Designing a minibinder against a bacterial nucleotidyltransferase

Target nucleotidyltransferase: MSRLTNILAKLRAHEVELRERGVVHVAVFGSVVRSEHRADSDVDLFVDLTPKVADDFFAYAGIAADLEQIVGQEVDVARRDRLRAHVRPSAEAQAVYAF

Starting binder: MEKEELKKILEIFLKDEDLIDEFFKNLPEKEITKVLKEIANIYYEKFIDNDGKLRESLRVLKRFYKKIRKRYKGKISKKSLKEFLKEFLKILKQ

Computed backbone of the complex, before any changes:
């Protein structure tokens, strides 16, 4: 099972819990998707959040902590709507959604 | 406590960290979670255009959230909030 497939399976297994926390979507992007990762590199994730959570940085930090625990590795969580303009189209095109 | 008042207080803490103890001495227990959330939001607003400091702020909050969940079953003490605040003040000084 590839690293990408393993990460996706873990995220999908916790979909109900994550949606209850205000996660609408979560996707893997970056080096893990491109198979350019090192074994110790952070996993790049981006998320869509409900409006209630989007304005609460403490809640966002809690979601990031939950995702890291679920994945079992260090994660770098970004908001899709906050990706820089020159990065966002590429990230979205390569991303693989868990849900 | 209003966000604008807390912003001014945080600026005072940068100049004199001894005032942190006095602030927490007078803070009602029921206000702790509200103060924590407001501090987090102030840092988010301040660093939204500084990717390095925003990422560091998220790491600090992530560690703090894990500590609360593991050791305190979601309960936040004045001591742990004070420790969190000191870590955040270091980010501002950079």
């Amino acid at each position: 099972m590839s690293r990408l497939t393993n990460i996706l399976a873990k995220l999908r297994a916790h979909e109900v819990e994550l949606r209850e926390r205000g996660v609408v979507h979560v996707a893997v992007f970056g080096s893990v998707v491109r198979s350019e990762h090192r074994a110790d590199s952070d996993v790049d994730l981006f998320v869509d959040l409900t409006p209630k959570v989007a304005d609460d940085f403490f809640a966002y930090a809690g979601i990031a902590a939950d995702l890291e625990q679920i994945v079992g590795q260090e994660v770098d969580v970004a908001r899709r709507d906050r990706l820089r303009a020159h990065v966002r189209p590429s990230a979205e095109a390569q991303a693989v959604y868990a849900f | 406590m209003e966000k604008e008042e807390l912003k001014k207080i945080l600026e005072i803490f940068l100049k004199d960290e001894d005032l942190i103890d006095e602030f927490f001495k007078n803070l009602p227990e029921k206000e702790i979670t509200k103060v924590l959330k407001e501090i987090a939001n102030i840092y988010y607003e301040k660093f939204i255009d500084n990717d390095g400091k925003l990422r560091e702020s998220l790491r600090v909050l992530k560690r703090f959230y894990k500590k609360i969940r593991k050791r305190y079953k979601g309960k936040i003490s004045k001591k742990s909030l004070k420790e969190f605040l000191k870590e955040f003040l270091k980010i501002l000084k950079q």

All structures and effects on binding described here are computed predictions, not laboratory measurements.

Problem: The binder's Lys37 rests on the target's Phe58, and its Leu58 on the target's Phe57, Tyr60 and Ala61. What do K37R and L58F do?

Solution: The pair is predicted to weaken binding. Arg37 forms a salt bridge with the target's Asp56, but the binder shifts and its new phenylalanine misses the target's Tyr60. The ring may fit poorly where leucine sat.

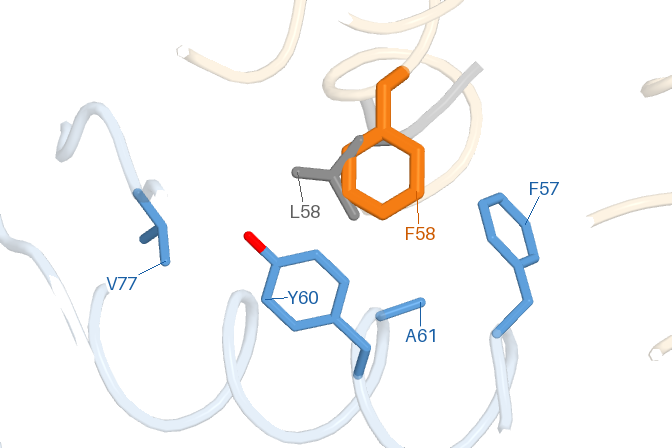
L58F beside the target's Phe57, Tyr60 and Ala61, with the old side chain gray, the new one orange and target residues blue. In every panel, a dashed line is a polar contact in that particular model; the text follows the consensus of the predictions, so the two can differ.

Problem: The binder's Ile48 touches the target's Arg82, Ser57 and Leu58 meet the target's Phe57, and Lys62 pairs with the target's Glu68. How do I48R, S57V, L58W and K62F fare?

Solution: They are predicted to destabilize the complex severely. No reliable binding position emerges, so crowding by the aromatic rings is only a guess.

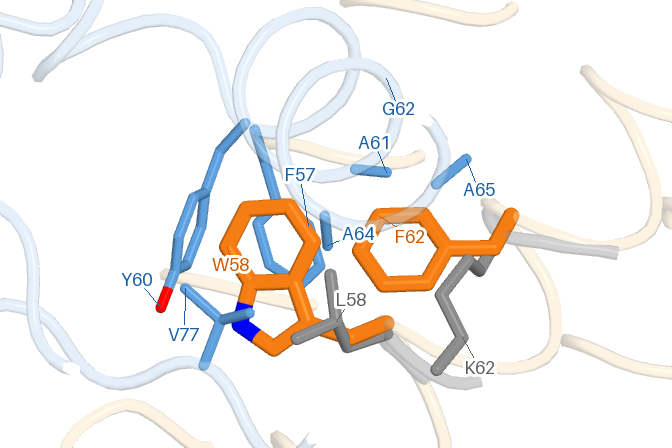
K62F and L58W laid onto the earlier design's pose, near the target's Phe57, Tyr60, Ala61 and Ala64.

Problem: The binder's Arg55 forms a salt bridge with the target's Asp76, while Ile68 makes no lasting contact. What follows from R55E and I68A?

Solution: The variant is predicted to bind more weakly. Neither new residue holds on to the target. Reversing the charge opposite an aspartate is the likely cost, though Ala68 could contribute.

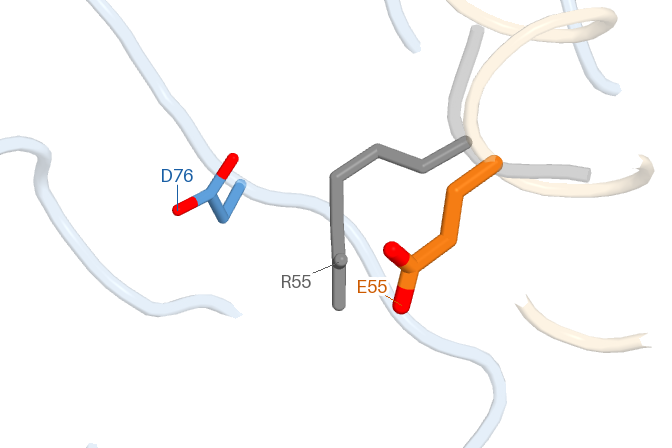
R55E and the target's Asp76.

Problem: The binder's Lys37 lies against the target's Phe58, and Tyr44 touches the target's Phe57 and hydrogen bonds to its Arg79. Do K37R and Y44I help?

Solution: Together they are predicted to be harmful, and the binder's placement becomes uncertain. Isoleucine lacks tyrosine's ring and hydroxyl, which may matter, but no contacts are available to confirm this.

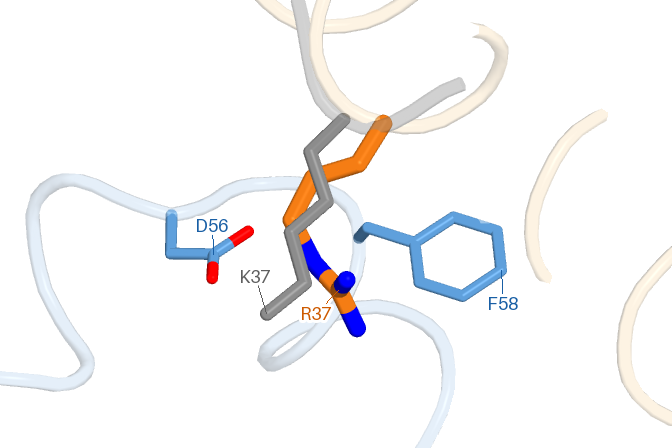
K37R near the target's Asp56 and Phe58.

Problem: Besides pairing with the target's Glu68, the binder's Lys62 covers the target's Ala64 and Ala65. The binder's Phe64 grazes the target's Phe58. What about K62I and F64I?

Solution: Weaker binding is predicted. The binder shifts, Ile62 touches the target's Ala61 and Ala65, and Ile64 has no steady partner. The lost salt bridge is one plausible cause.

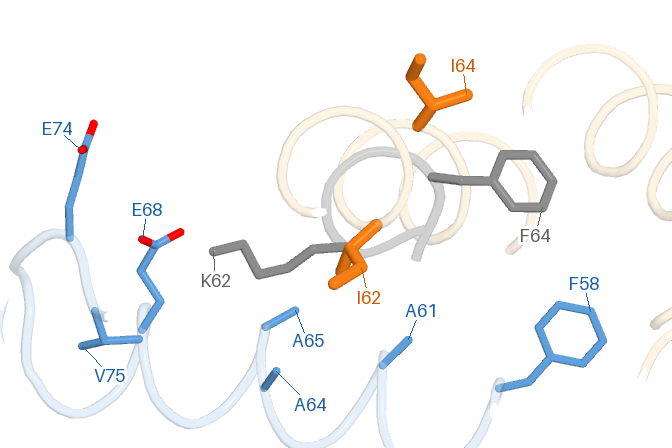
K62I and F64I with the target's Phe58, Ala61, Ala65 and Glu68.

Problem: The binder's Phe64 only brushes the target's Phe58. What does F64R do alone?

Solution: It is predicted to be very harmful, leaving no dependable model of the complex. So faint a contact cannot explain this. Perhaps the phenylalanine supports the binder's own core, where a charge would be unwelcome.

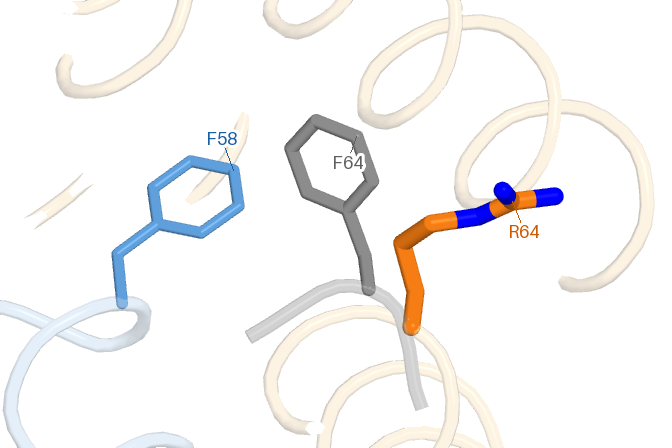
F64R and the target's Phe58.

Problem: The binder's Lys37 and Tyr65 both lean on the target's Phe58, and Tyr65 also covers the target's Gly62. What happens with K37R and Y65H?

Solution: This variant is predicted to bind more tightly and becomes the best design so far. Arg37 keeps the ring contact and adds a salt bridge to the target's Asp56. His65 hydrogen bonds to the backbone of the target's Phe58 and Gly62. Glycine leaves the backbone accessible, which probably suits a compact polar ring, although either mutation could account for the gain.

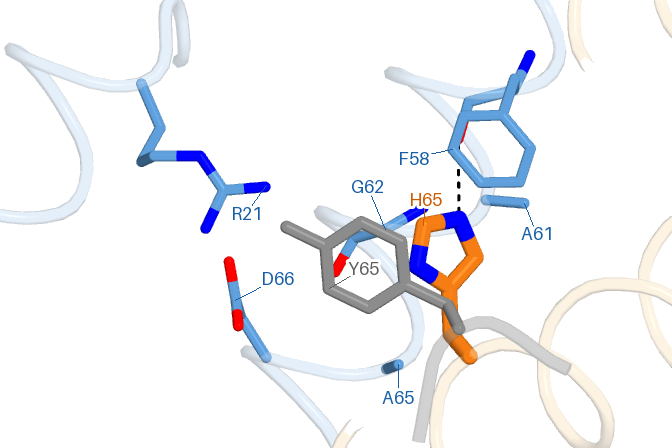
Y65H with the target's Phe58, Ala61 and Gly62.

Problem: The binder's Asp51, Arg55 and Lys66 pair with the target's Arg84, Asp76 and Glu68 respectively, while Tyr43 has no steady contact. How do Y43A, D51E, R55K and K66L compare?

Solution: The set is predicted to stabilize the complex, and all four are carried forward. Glu51 and Lys55 preserve their salt bridges, and Ala43 stays clear of the target. Leu66 trades its predecessor's charge pairing for packing against the target's Ala65, Glu68 and Gln69. That broader cover may help, but its share cannot be separated.

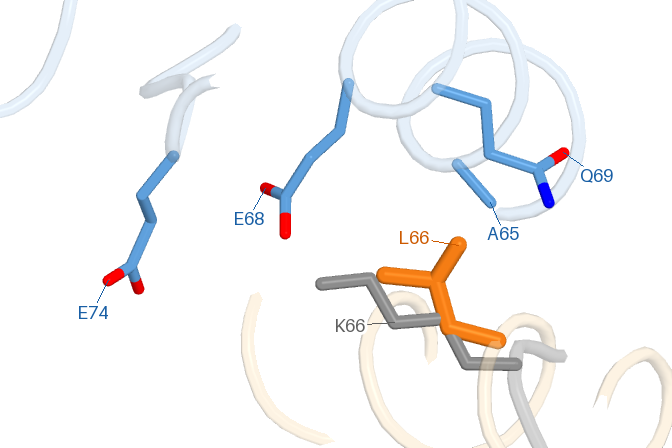
K66L beside the target's Ala65, Glu68 and Gln69.

Problem: The binder's Ser57 sits against the target's Phe57. Does S57A make a difference?

Solution: The mutation is predicted to be helpful and joins the best design so far. Ala57 touches the same ring. A methyl group probably suits that nonpolar surface better than a hydroxyl, and alanine also favors a helix.

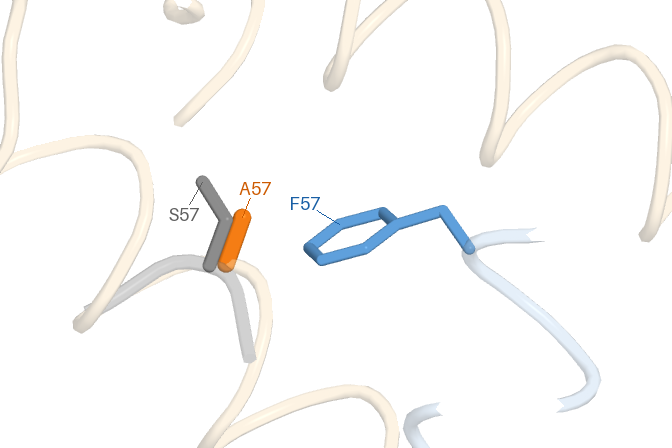
S57A against the target's Phe57.

Problem: The binder's Leu58 nestles among the target's Phe57, Tyr60 and Ala61. What does L58W do by itself?

Solution: Much weaker binding is predicted. Trp58 keeps those neighbors and reaches the target's Ala64, but the binder's Lys55 loses its salt bridge and Ile48 its backbone hydrogen bond. The bulky ring seems to disturb the surrounding fit.

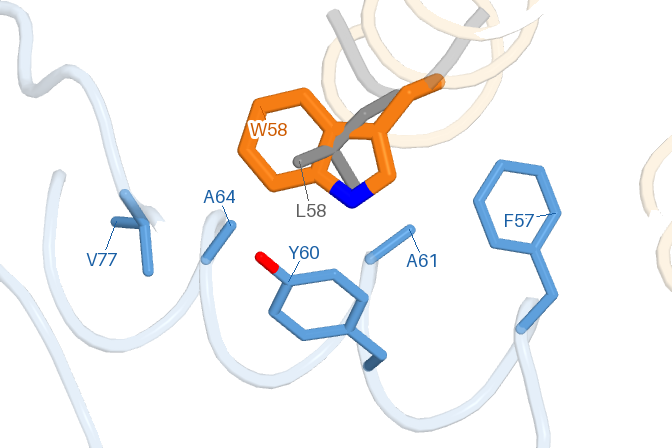
L58W among the target's Phe57, Tyr60, Ala61 and Ala64.

Problem: The binder's Leu54 and Leu58 flank the target's Phe57, Ile48 bonds through its backbone to the target's Arg82, and Lys62 holds the target's Glu68. What comes of I48Y, L54D, L58Y and K62V?

Solution: The combination is predicted to destabilize the complex greatly. Tyr48 hydrogen bonds to the target's Arg82 and Asp54 pairs with its Arg84, but Asp54 and Tyr58 both leave the target's Phe57, and Val62 makes no salt bridge. The new polar links apparently cannot repay these losses.

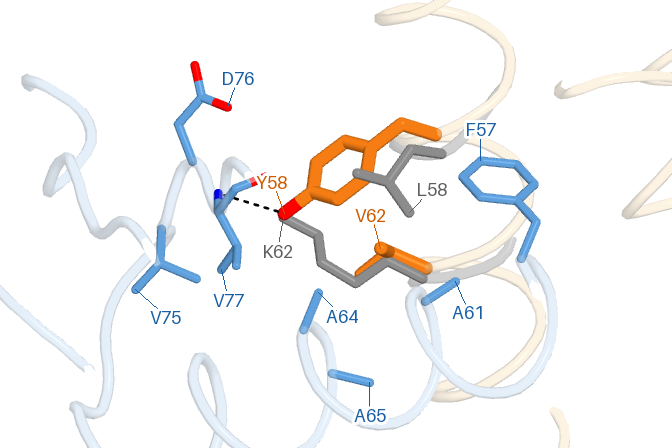
K62V and L58Y near the target's Phe57, Ala61, Ala64 and Val77.

Problem: The binder's Ala40 and Leu61 each touch the target's Phe57 and Phe58. What is the effect of A40L and L61N?

Solution: The design is predicted to bind more weakly. Leu40 lets go of the target's Phe57, and Asn61 of its Phe58. A polar amide is probably a poor match for these rings, and the larger Leu40 may also interfere.

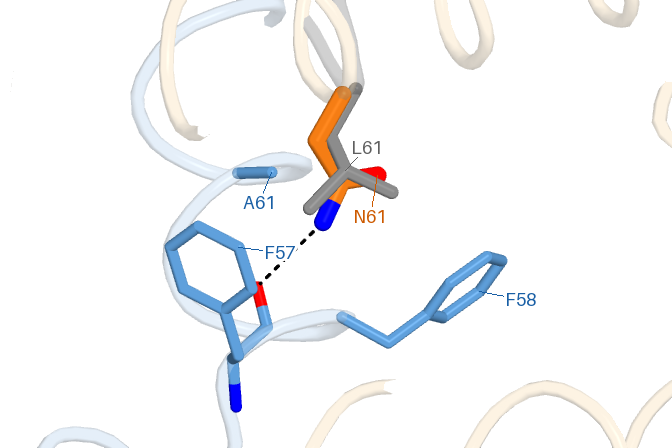
L61N with the target's Phe57, Phe58 and Ala61.

Problem: The binder's Ala40 and Tyr44 border the target's Phe57, Arg69 engages the target's Gly62, Asp66 and Gln69, and Arg59 has no regular partner. How do A40G, Y44A, R59E and R69P fare?

Solution: They are predicted to be very harmful. Ala44 still touches the ring, but Gly40 hardly does. Glu59 brings negative charge near the target's Asp76, and Pro69 loses all of arginine's links. Glycine and proline may also unsettle the binder's helices.

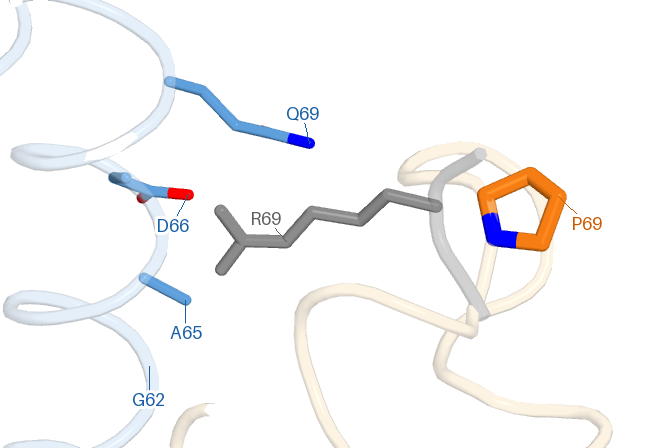
R69P opposite the target's Gly62, Asp66 and Gln69.

Problem: The binder's Leu36 touches the target's Phe58, Asn41 skims the target's Asp55 to Phe57, and Glu51 and Lys62 pair with the target's Arg84 and Glu68. What do L36S, N41R, E51L and K62R bring?

Solution: A large drop in binding is predicted, with no trustworthy placement of the binder. Removing a nonpolar contact and a charged partner could be responsible, but the cause remains open.

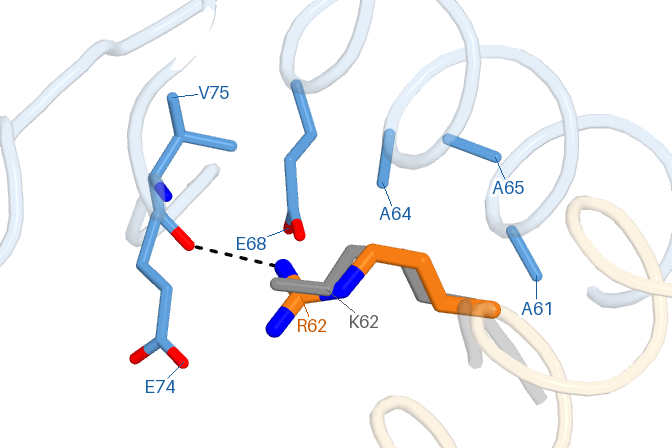
K62R near the target's Ala64, Ala65, Glu68 and Val75.

Problem: The binder's Ile48 bonds to the target's Arg82, Leu61 meets both target phenylalanines, and Lys62 and Arg63 pair with the target's Glu68 and Glu74. What about I48D, L61M, K62Y and R63H?

Solution: This variant is predicted to bind far more weakly. Asp48 gains a salt bridge to the target's Arg82, Met61 keeps leucine's neighbors, and Tyr62 hydrogen bonds to the target's Glu68. However, both glutamates lose these positive partners, which may outweigh the gains.

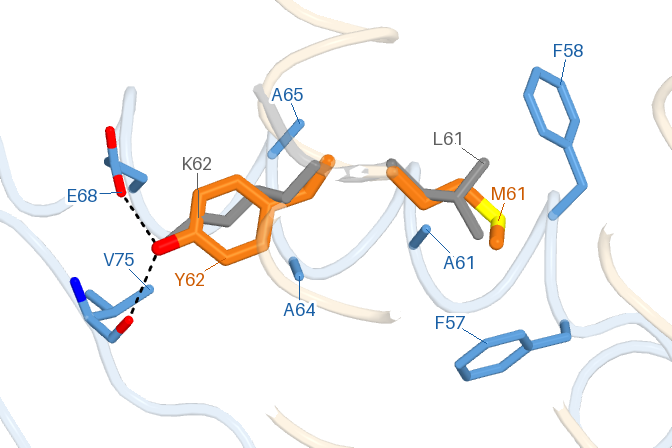
K62Y and L61M with the target's Phe57, Phe58, Ala61 and Glu68.

Problem: The binder's His65 lies along the target's helix from Phe58 to Ala65, hydrogen bonding to its backbone. What does H65T change?

Solution: It is predicted to destabilize the complex. Thr65 touches only the target's Ala65. Threonine can form hydrogen bonds, but appears too short to make histidine's.

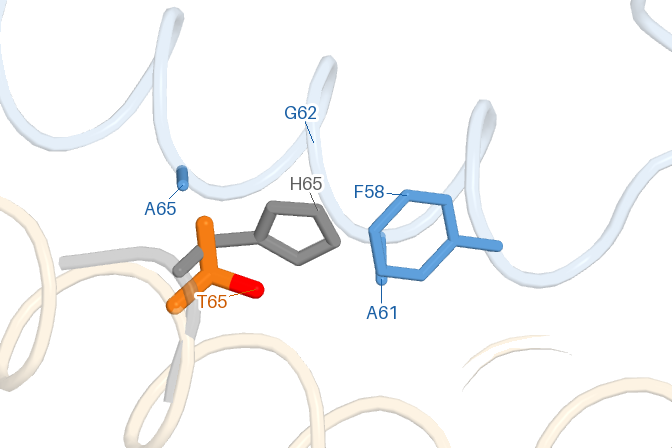
H65T beside the target's Phe58, Gly62 and Ala65.

Problem: The binder's Leu36 meets the target's Phe58, Tyr44 and Leu54 meet the target's Phe57, and Leu66 covers the target's Ala65, Glu68 and Gln69. Do L36F, Y44S, L54K and L66F help?

Solution: The prediction is weaker binding. The first three still touch their rings, but Lys54 sits near the target's like-charged Arg82, and Phe66 loses steady contact. Repulsion and poorer packing may both contribute.

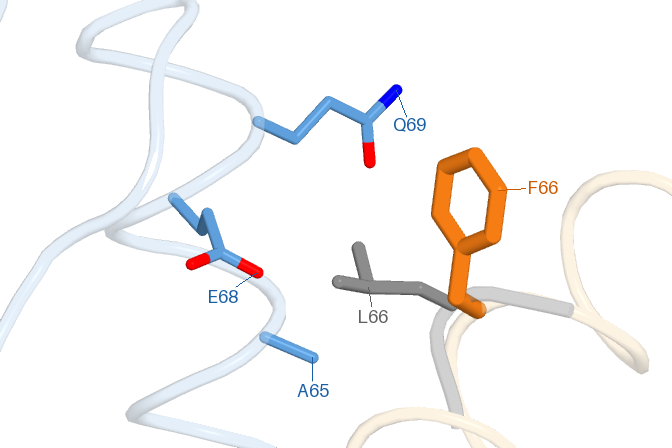
L66F near the target's Ala65, Glu68 and Gln69.

Problem: The binder's Arg37 pairs with the target's Asp56, and His65 bonds to the backbone of the target's Phe58 and Gly62. What results from R37Q and H65D?

Solution: The pair is predicted to be severely harmful. Gln37 retains the target's Phe58 but has no salt bridge, and Asp65 touches only the target's Ala65. At neutral pH aspartate cannot donate hydrogen bonds from its side chain, which probably adds to the loss.

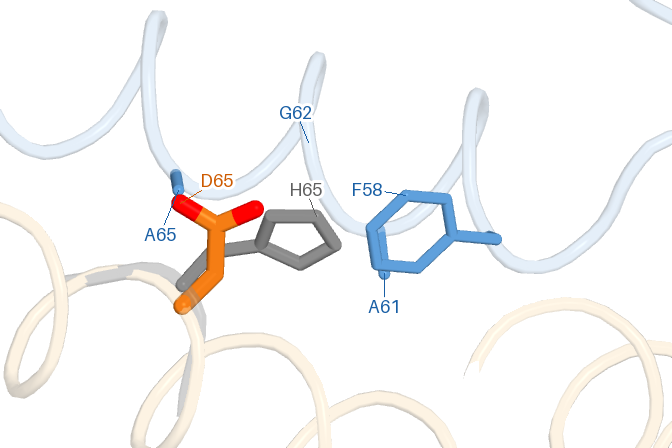
H65D with the target's Phe58, Gly62 and Ala65.

The best design overall carries K37R, Y43A, D51E, R55K, S57A, Y65H and K66L. It is predicted to bind far more tightly than the starting binder, with a confidently modelled interface.

Final binder: MEKEELKKILEIFLKDEDLIDEFFKNLPEKEITKVLREIANIAYEKFIDNEGKLKEALRVLKRFHLKIRKRYKGKISKKSLKEFLKEFLKILKQ

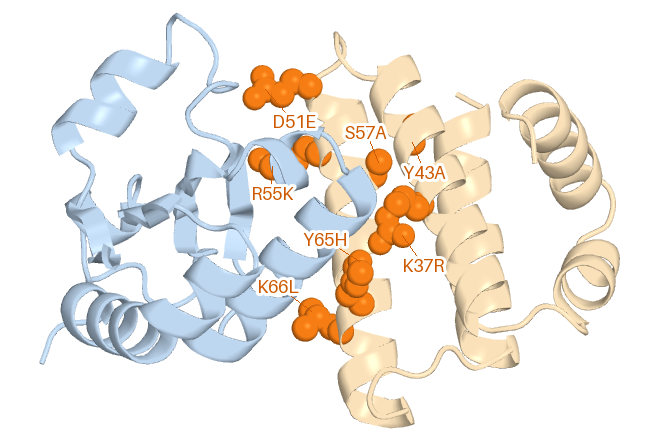
The final complex, with the target pale blue, the binder pale orange and side chains that differ from the start as orange spheres.

The predictions favor a close nonpolar fit around the target's Phe57, Phe58 and Ala61, supplied by binder leucines at 36, 54, 58 and 61, alanines at 40 and 57, and Tyr44. Along the same target helix, they favor the binder's His65 for backbone hydrogen bonds and Leu66 for packing.

Around this patch they favor complementary charges: the binder's Arg37, Lys55, Lys62, Arg63 and Arg69 facing the target's Asp56, Asp76, Glu68, Glu74 and Asp66 respectively, and the binder's Glu51 facing the target's Arg84. Many of these preferences rest on combined mutations and are tentative.

In the binder, the predictions argue against aromatic rings at 58, short replacements for His65, arginine in place of Phe64, charged or polar replacements for the central leucines, and the loss of positive charge at 55 or 62.